# Reshaping a minibinder for a SET domain protein

The target was a SET domain-containing protein from Bacteroidota, and the starting design was a 64-residue minibinder with three helices.

Target sequence: MALLEKQLFVKESTIPGAGHGLFTEKAIPKGGRIIEYRGKVTNWEGANHMDGLNPYIYFVSDDHVIDALRHKKSLARYANDARGMKKIKGVLNNAEYVEEGVRVFIEAKKDIPAGSEILVAYGKEYWDVLKENLKDAGK

Starting design: NVLQESYELYQTFSREELEKALRFLDRKVKEKKAQGNYRLKHFYEQLFNQVVVIMKERGYIPSQ

Folding the sequences together gives this model.
Amino acid sequence: MALLEKQLFVKESTIPGAGHGLFTEKAIPKGGRIIEYRGKVTNWEGANHMDGLNPYIYFVSDDHVIDALRHKKSLARYANDARGMKKIKGVLNNAEYVEEGVRVFIEAKKDIPAGSEILVAYGKEYWDVLKENLKDAGK
Amino acid sequence: NVLQESYELYQTFSREELEKALRFLDRKVKEKKAQGNYRLKHFYEQLFNQVVVIMKERGYIPSQ
């Protein structure tokens, strides 16, 4: 049941300005399934969107949205993405989201040393949207 | 998180840039809906709503 949750902990992220981040006490080998992304399961309309300001929504389908806004014990919600609009030298994602049916897991995509932050790619397509919008606005 | 970064990015936009962003996002919402790509359509809508929030806060459009 509890994948690697007992070895995970939350503290200030190594990503500047990201707030809290998710860390591991023990090394995790490549391919290791770390934790499930848990939250209130609802349809798209039922999620608390907060006008696009809820960062804890995971969309699987219109009928399955995982909203971790009020689920502070859902450690997966604290995992940050090393990718962003600004590059951080030497900081790379070491994990990925894996969807199995309607369930969502975080899995190591390379060896993660003990004490390291777990960094998960949100998805290149979403960052590309922001880049397109910036370019269109003349930025 | 991408939604947190987008909100911070839009906070740096001028009125003109926000207005351009809103038109772009509206167009993309319609495009993705027509393509049946609801994952991206929903994402563009979230961004659209963020821009609206900022424009209301700045007084460029009426609050409720």

The binder's first helix lay against target Leu53, Tyr126, Trp127 and Leu130. The following loop and second helix met the target between Glu132 and Lys139, while the third helix reached target Trp44, Phe59 and the loop around Gly52.

All structures and binding changes here were computed, with nothing measured at the bench. Each candidate was made from the best design so far, called the working design.

## 1. Positions 39 and 50

The first candidate put asparagine in place of Arg39 and isoleucine in place of Gln50. Arg39 had formed a salt bridge with target Glu99 and hydrogen-bonded to the target backbone at Phe59 and Val60; Gln50 had bonded to it at Asp51 and Gly52.

Placed in the starting design, these mutations shifted predicted binding very unfavorably. No reliable bound arrangement emerged. Losing those polar anchors was a plausible cause, though neither mutation could be singled out.

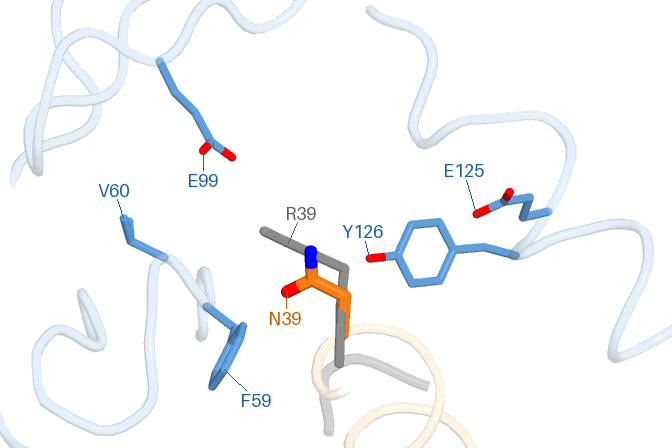
Asparagine (orange) in place of Arg39 (gray), with target residues including Phe59, Val60 and Glu99 in blue. These views use one predicted model apiece and draw its polar contacts as dashes; only those that persist from model to model count as bonds in the text.

## 2. Position 4

Next came arginine in place of Gln4, a first-helix residue with no consistent hold on the target.

In this variant, predicted recognition of the target improved, and it became the working design. Arg4 only grazed target Ala18, Pro55 and Tyr56. Its longer reach may have helped, but such light contacts did not fully explain the gain.

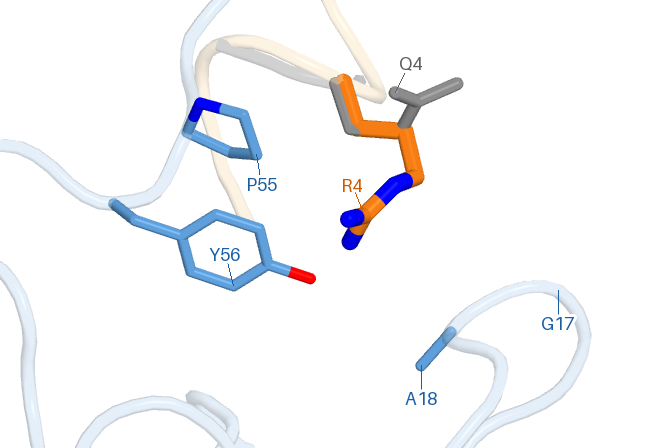
Arginine in place of Gln4, with target Ala18, Pro55 and Tyr56.

## 3. Positions 21 and 24

The second helix received leucine in place of Ala21 and lysine in place of Phe24. Ala21 had brushed target Asn133, while Phe24 had rested against target Glu132, Asn133 and Asp136.

Taken together, the pair appeared to favor modelled binding and was kept. Leu21 settled against target Asn133, and Lys24 formed salt bridges with target Glu132 and Asp136, although binder Phe13, Glu17 and Lys20 lost some packing. A positive charge probably suited this acidic patch better than an aromatic ring.

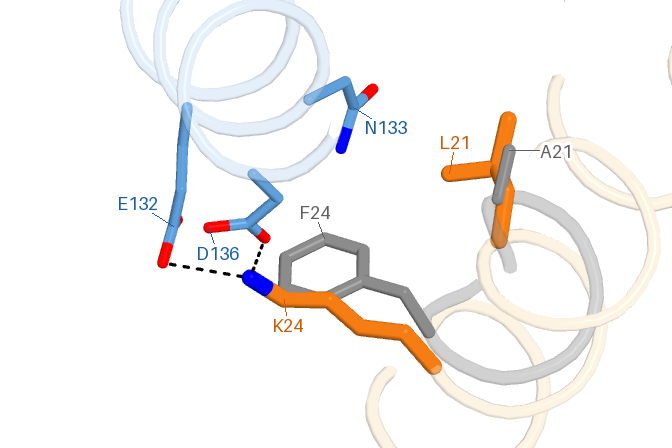
Lysine in place of Phe24 and leucine in place of Ala21, with target Glu132, Asn133 and Asp136.

## 4. Positions 13 and 39

This candidate carried isoleucine in place of Phe13, a loop residue touching target Ala137 and Lys139, and phenylalanine in place of Arg39, the partner of target Phe59 and Glu99.

With both swapped in, the design ended up a much weaker predicted binder. Ile13 lost hold of the target. Phe39 lay against target Phe59, Glu125 and Tyr126 but could supply neither arginine's salt bridge nor its hydrogen bonding. Either loss could have mattered.

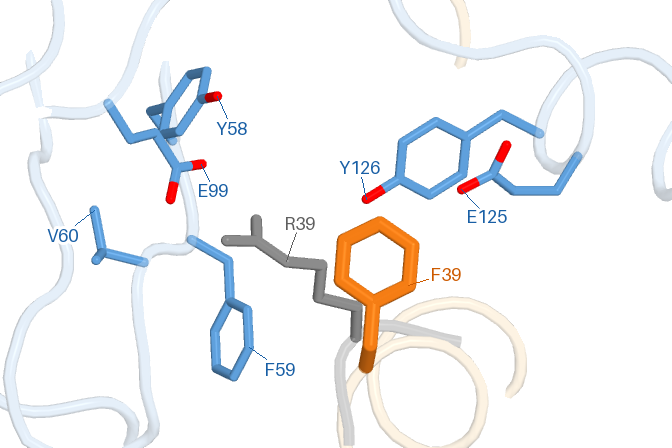
Phenylalanine in place of Arg39, with target Phe59, Glu99, Glu125 and Tyr126.

## 5. Position 53

The mutation here was lysine in place of Val53, which leaned on target Asp51 from the third helix.

Predicted binding under this mutation was roughly preserved, and valine stayed. Lys53 made a salt bridge with target Asp51 and reached target Leu53. The attraction may have been offset by the cost of restraining a flexible, well-hydrated side chain.

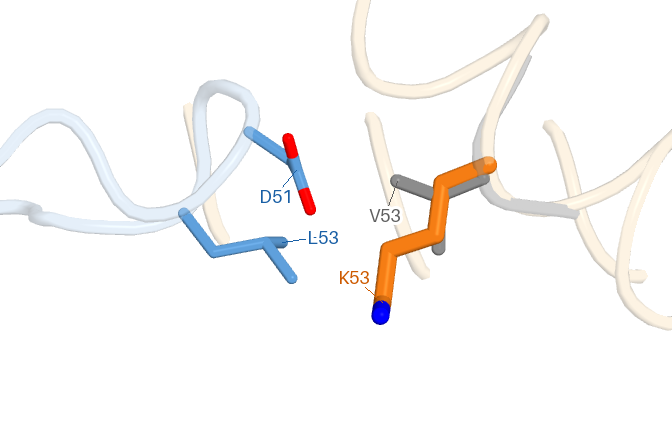
Lysine in place of Val53, with target Asp51 and Leu53.

## 6. Positions 5 and 46

Histidine went in place of Glu5, and valine in place of Gln46. Glu5 had touched target Met85 and Trp127, hydrogen-bonding to the former's backbone; Gln46 had met target Trp44, His49 and Gly52.

Placed in the working design, the pair shifted computed binding unfavorably. His5 kept the packing without the hydrogen bond, Val46 no longer reached target His49, and binder Gln50 slipped off target Leu53. These losses apparently outweighed contacts gained elsewhere.

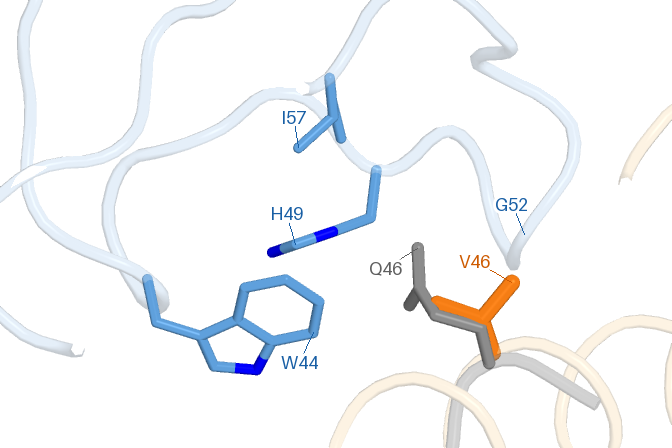
Valine in place of Gln46, with target Trp44, His49 and Gly52.

## 7. Positions 1, 46 and 50

This candidate had tryptophan in place of Asn1 and tyrosine in place of both Gln46 and Gln50. Asn1 had hydrogen-bonded to the target backbone at Pro55, and Gln50 at Asp51 and Gly52, while Gln46 sat beside target Trp44.

In this variant, modelled recognition was far poorer than in the working design. Tyr46 gained a hydrogen bond to target His49, but Trp1 moved toward target Ile15 and Asn80, and Tyr50 retained only target Leu53. Packing along the first helix also thinned, suggesting that the bulky rings disturbed the fit.

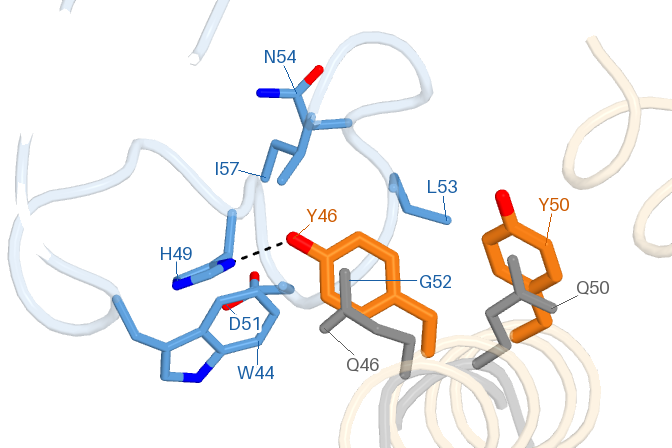
Tyrosine in place of Gln46 and Gln50, with target Trp44, His49, Asp51, Gly52 and Leu53.

## 8. Positions 3, 39 and 45

The mutations were lysine in place of Leu3, serine in place of Arg39 and glutamine in place of Glu45. Leu3 had skimmed target Gly52 and Asn54, and Glu45 target Trp44, whereas Arg39 held target Phe59 and Glu99.

As a set, they appeared to strongly disfavor predicted binding. The binder could not be placed with confidence. Serine, short and uncharged, was a natural suspect, but its effect was not isolated.

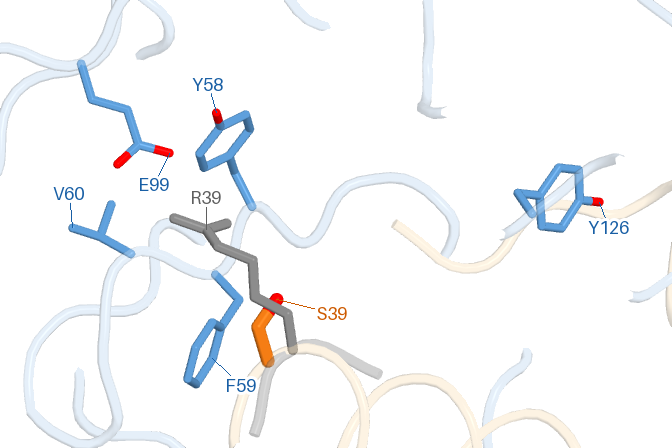
Serine in place of Arg39, with target Phe59, Val60 and Glu99.

## 9. Positions 12, 21 and 24

This candidate put tyrosine in place of Thr12 and alanine in place of both Leu21 and Lys24. Thr12 had just reached target Lys139, Leu21 had touched target Asn133, and Lys24 had paired with target Glu132 and Asp136.

With these swapped in, the design ended up a stronger predicted binder and was carried forward. Tyr12 remained marginal, Ala21 hydrogen-bonded through its backbone to target Asn133, and Ala24 touched target Asp136. Binder Phe13, Glu17 and Lys20 recovered the packing lost in candidate 3. Smaller side chains perhaps let the helix seat better, making up for the missing salt bridges.

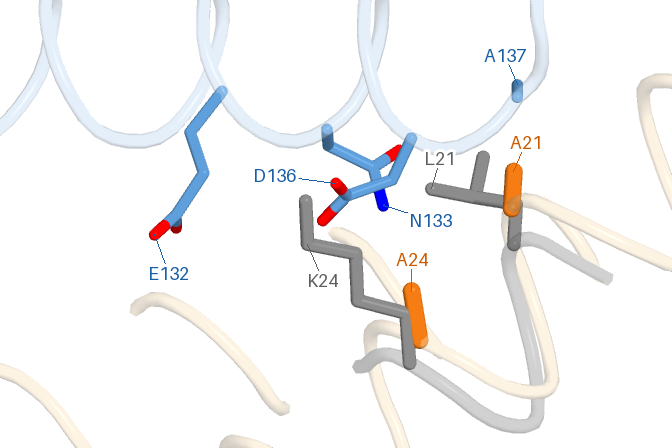
Alanine in place of Lys24 and Leu21, with target Glu132, Asn133, Asp136 and Ala137.

## 10. Position 13

Tyrosine went in place of Phe13, which now nestled against target Leu134, Ala137 and Lys139.

Computed binding under this single mutation was severely impaired. Tyr13 lost target Leu134, and binder Ala21 lost its bond to target Asn133. Tyrosine adds only a hydroxyl, so this site probably had little tolerance for extra length or polarity.

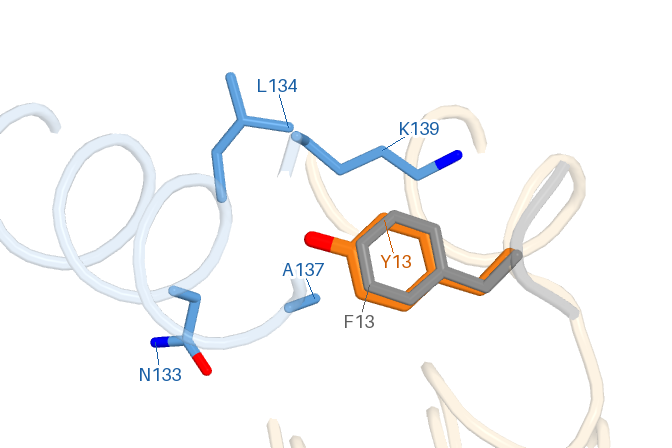
Tyrosine in place of Phe13, with target Leu134, Ala137 and Lys139.

## 11. Positions 4, 10 and 13

Here leucine stood in place of Arg4, threonine in place of Tyr10 and tryptophan in place of Phe13. By now Arg4 hydrogen-bonded to target Tyr56. Tyr10 bonded to target Asn133, and Phe13 lay against target Leu134.

Introduced into the working design, the trio shifted predicted binding sharply for the worse. There was no trustworthy complex to inspect. An oversized ring at position 13 would fit the previous result, though removing either hydrogen-bonding side chain could also have contributed.

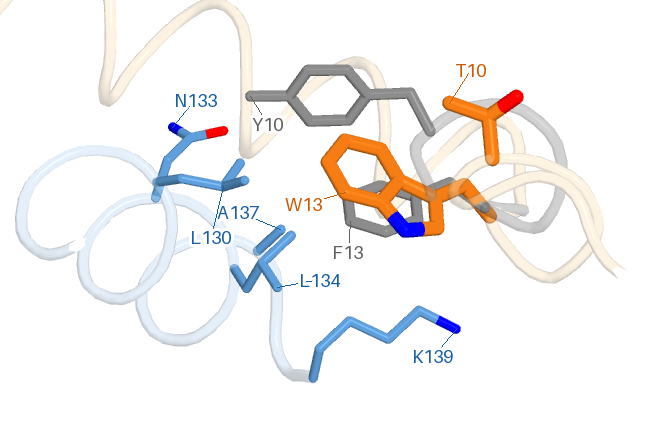
Tryptophan in place of Phe13 and threonine in place of Tyr10, laid onto the earlier design's pose, with target Asn133, Leu134 and Ala137.

## 12. Positions 5, 7 and 24

This candidate combined alanine in place of Glu5, phenylalanine in place of Tyr7 and glutamate in place of Ala24. Glu5 had contacted target Met85 and Trp127, Tyr7 target Leu53, and Ala24 target Asp136.

Predicted recognition in this variant was much poorer than in the working design. Phe7 kept its contact, but Ala5 lost target Met85, and Glu24 brought a negative charge close to target Asp136. Repulsion was a likely contributor, alongside the loss of Glu5's hydrogen bond.

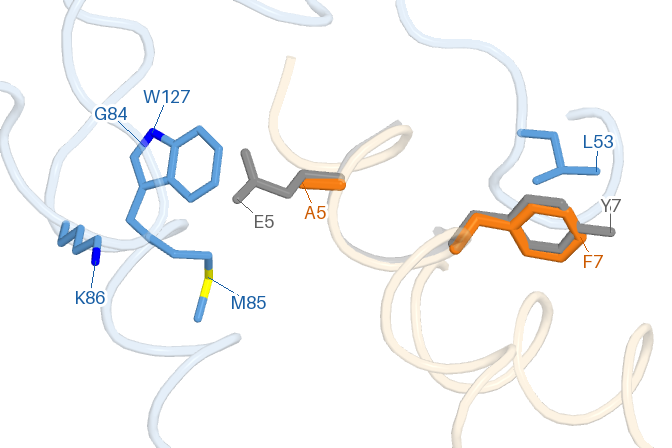
Alanine in place of Glu5 and phenylalanine in place of Tyr7, with target Leu53, Met85 and Trp127.

## 13. Positions 4, 25 and 40

Tryptophan went in place of Arg4, glycine in place of Leu25 and valine in place of Leu40. Arg4 had bonded to target Tyr56, Leu25 had touched target Asn133, and Leu40 had covered target Glu125 and Tyr126.

Taken together, these appeared to heavily disfavor modelled binding. Trp4 rested on target Pro55 and Tyr56 without the hydrogen bond, while Gly25 and Val40 scarcely reached the target. Both are also poorer helix formers than leucine, which may have compounded the lost packing.

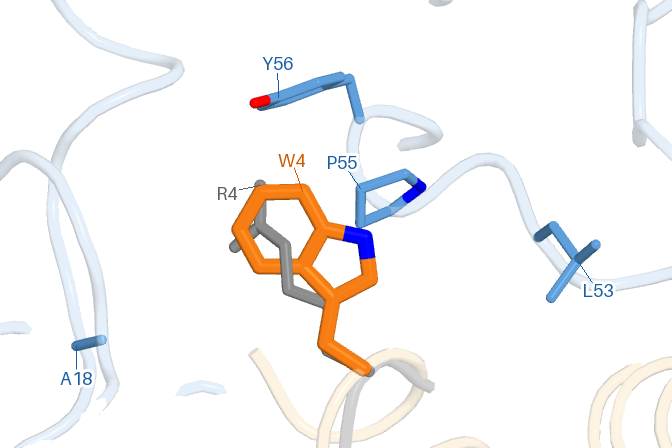
Tryptophan in place of Arg4, with target Pro55 and Tyr56.

## 14. Positions 2, 28 and 39

This candidate had phenylalanine in place of Val2, histidine in place of Lys28 and tryptophan in place of Arg39. Val2 had touched target Tyr126 and Trp127, Lys28 had paired with target Glu132, and Arg39 had bonded to the target backbone at Phe59 and Val60.

With these swapped in, the design ended up a far weaker predicted binder. Phe2 moved toward target Pro55, Ile57 and Tyr97, and neighboring contacts rearranged. His28 traded the salt bridge for a hydrogen bond to target Asp136, and Trp39 lacked arginine's backbone bonds. The added bulk probably could not replace the original fit.

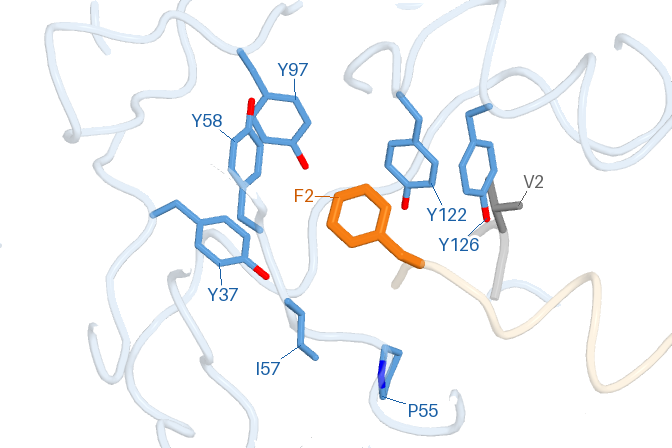
Phenylalanine in place of Val2, with the old binder laid onto the new pose beside target Pro55, Ile57, Tyr97 and Tyr126.

## 15. Positions 4 and 28

The mutations were isoleucine in place of Arg4, which bonded to target Tyr56, and glutamate in place of Lys28, which formed a salt bridge with target Glu132.

Expected binding under this pair was greatly impaired, and the binder's placement was left uncertain. Isoleucine's side chain cannot hydrogen-bond, and glutamate might have repelled target Glu132, so either could have been responsible.

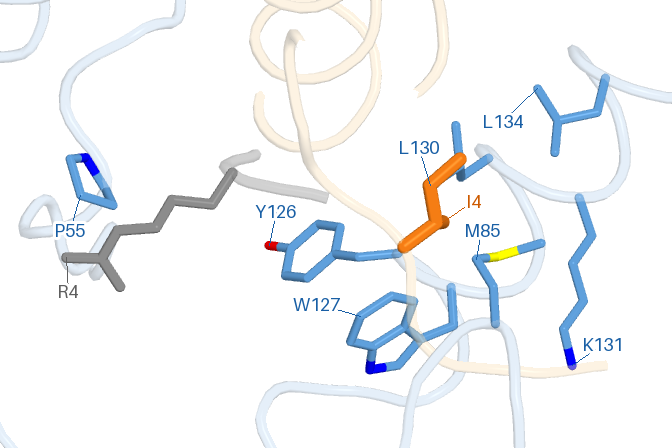
Isoleucine in place of Arg4, laid onto the earlier design's pose, with target Pro55, Met85, Tyr126 and Trp127.

## 16. Positions 3, 8 and 24

This candidate put valine in place of Leu3, lysine in place of Glu8 and arginine in place of Ala24. Leu3 had brushed target Gly52 and Asn54, Glu8 had no lasting partner, and Ala24 had touched target Asp136.

Placed in the working design, the mutations shifted predicted binding favorably and were kept. Val3 tucked against target Leu53 and Pro55, Lys8 grazed target Gly17, and Arg24 formed salt bridges with target Glu132 and Asp136. Binder Leu9 and Tyr10 gained packing, though Glu5 let go of target Met85. Both charge pairing and a snugger first helix may have contributed.

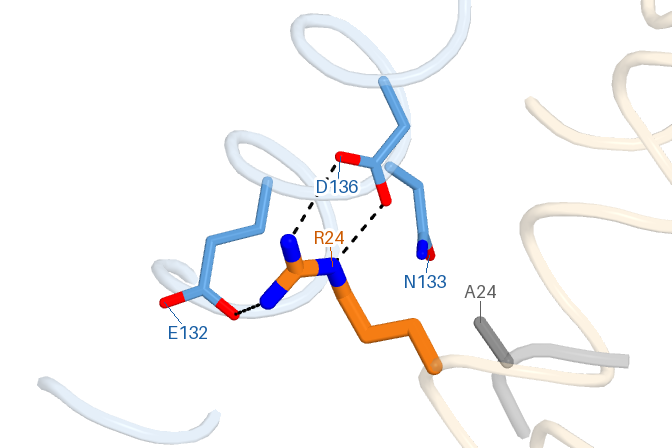
Arginine in place of Ala24, with target Glu132, Asn133 and Asp136.

## What this target wants from a binder

Candidate 16 was the best overall, with far better predicted binding than the start and a confidently modelled interface. It carried valine in place of Leu3, arginine in place of Gln4, lysine in place of Glu8, tyrosine in place of Thr12 and arginine in place of Phe24.

Final design: NVVRESYKLYQYFSREELEKALRRLDRKVKEKKAQGNYRLKHFYEQLFNQVVVIMKERGYIPSQ

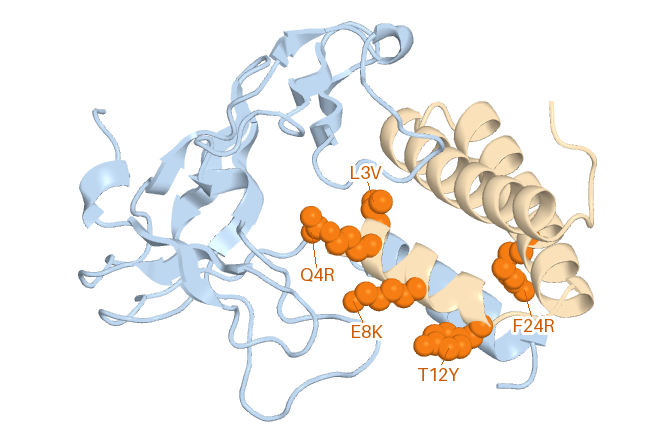
The whole final complex, with the target pale blue, the binder pale orange and side chains that differ from the start as orange spheres.

The predictions favored arginine at binder position 4, near target Tyr56, and phenylalanine at 13, against target Leu134 and Ala137; single mutations supported both. Combined mutations pointed to Arg39 for target Phe59 and Glu99, and to Arg24 and Lys28 for the target's acidic Glu132 and Asp136 patch, although alanine also served at 24. They also favored compact hydrophobic residues at 2 and 3, leucine at 40, and Asn1 and Gln50 for bonding to the target's backbone.

The predictions argued against acidic residues facing that patch, larger rings at 13, and trading polar anchors for hydrophobic bulk. An extra salt bridge at position 53 brought no clear predicted benefit.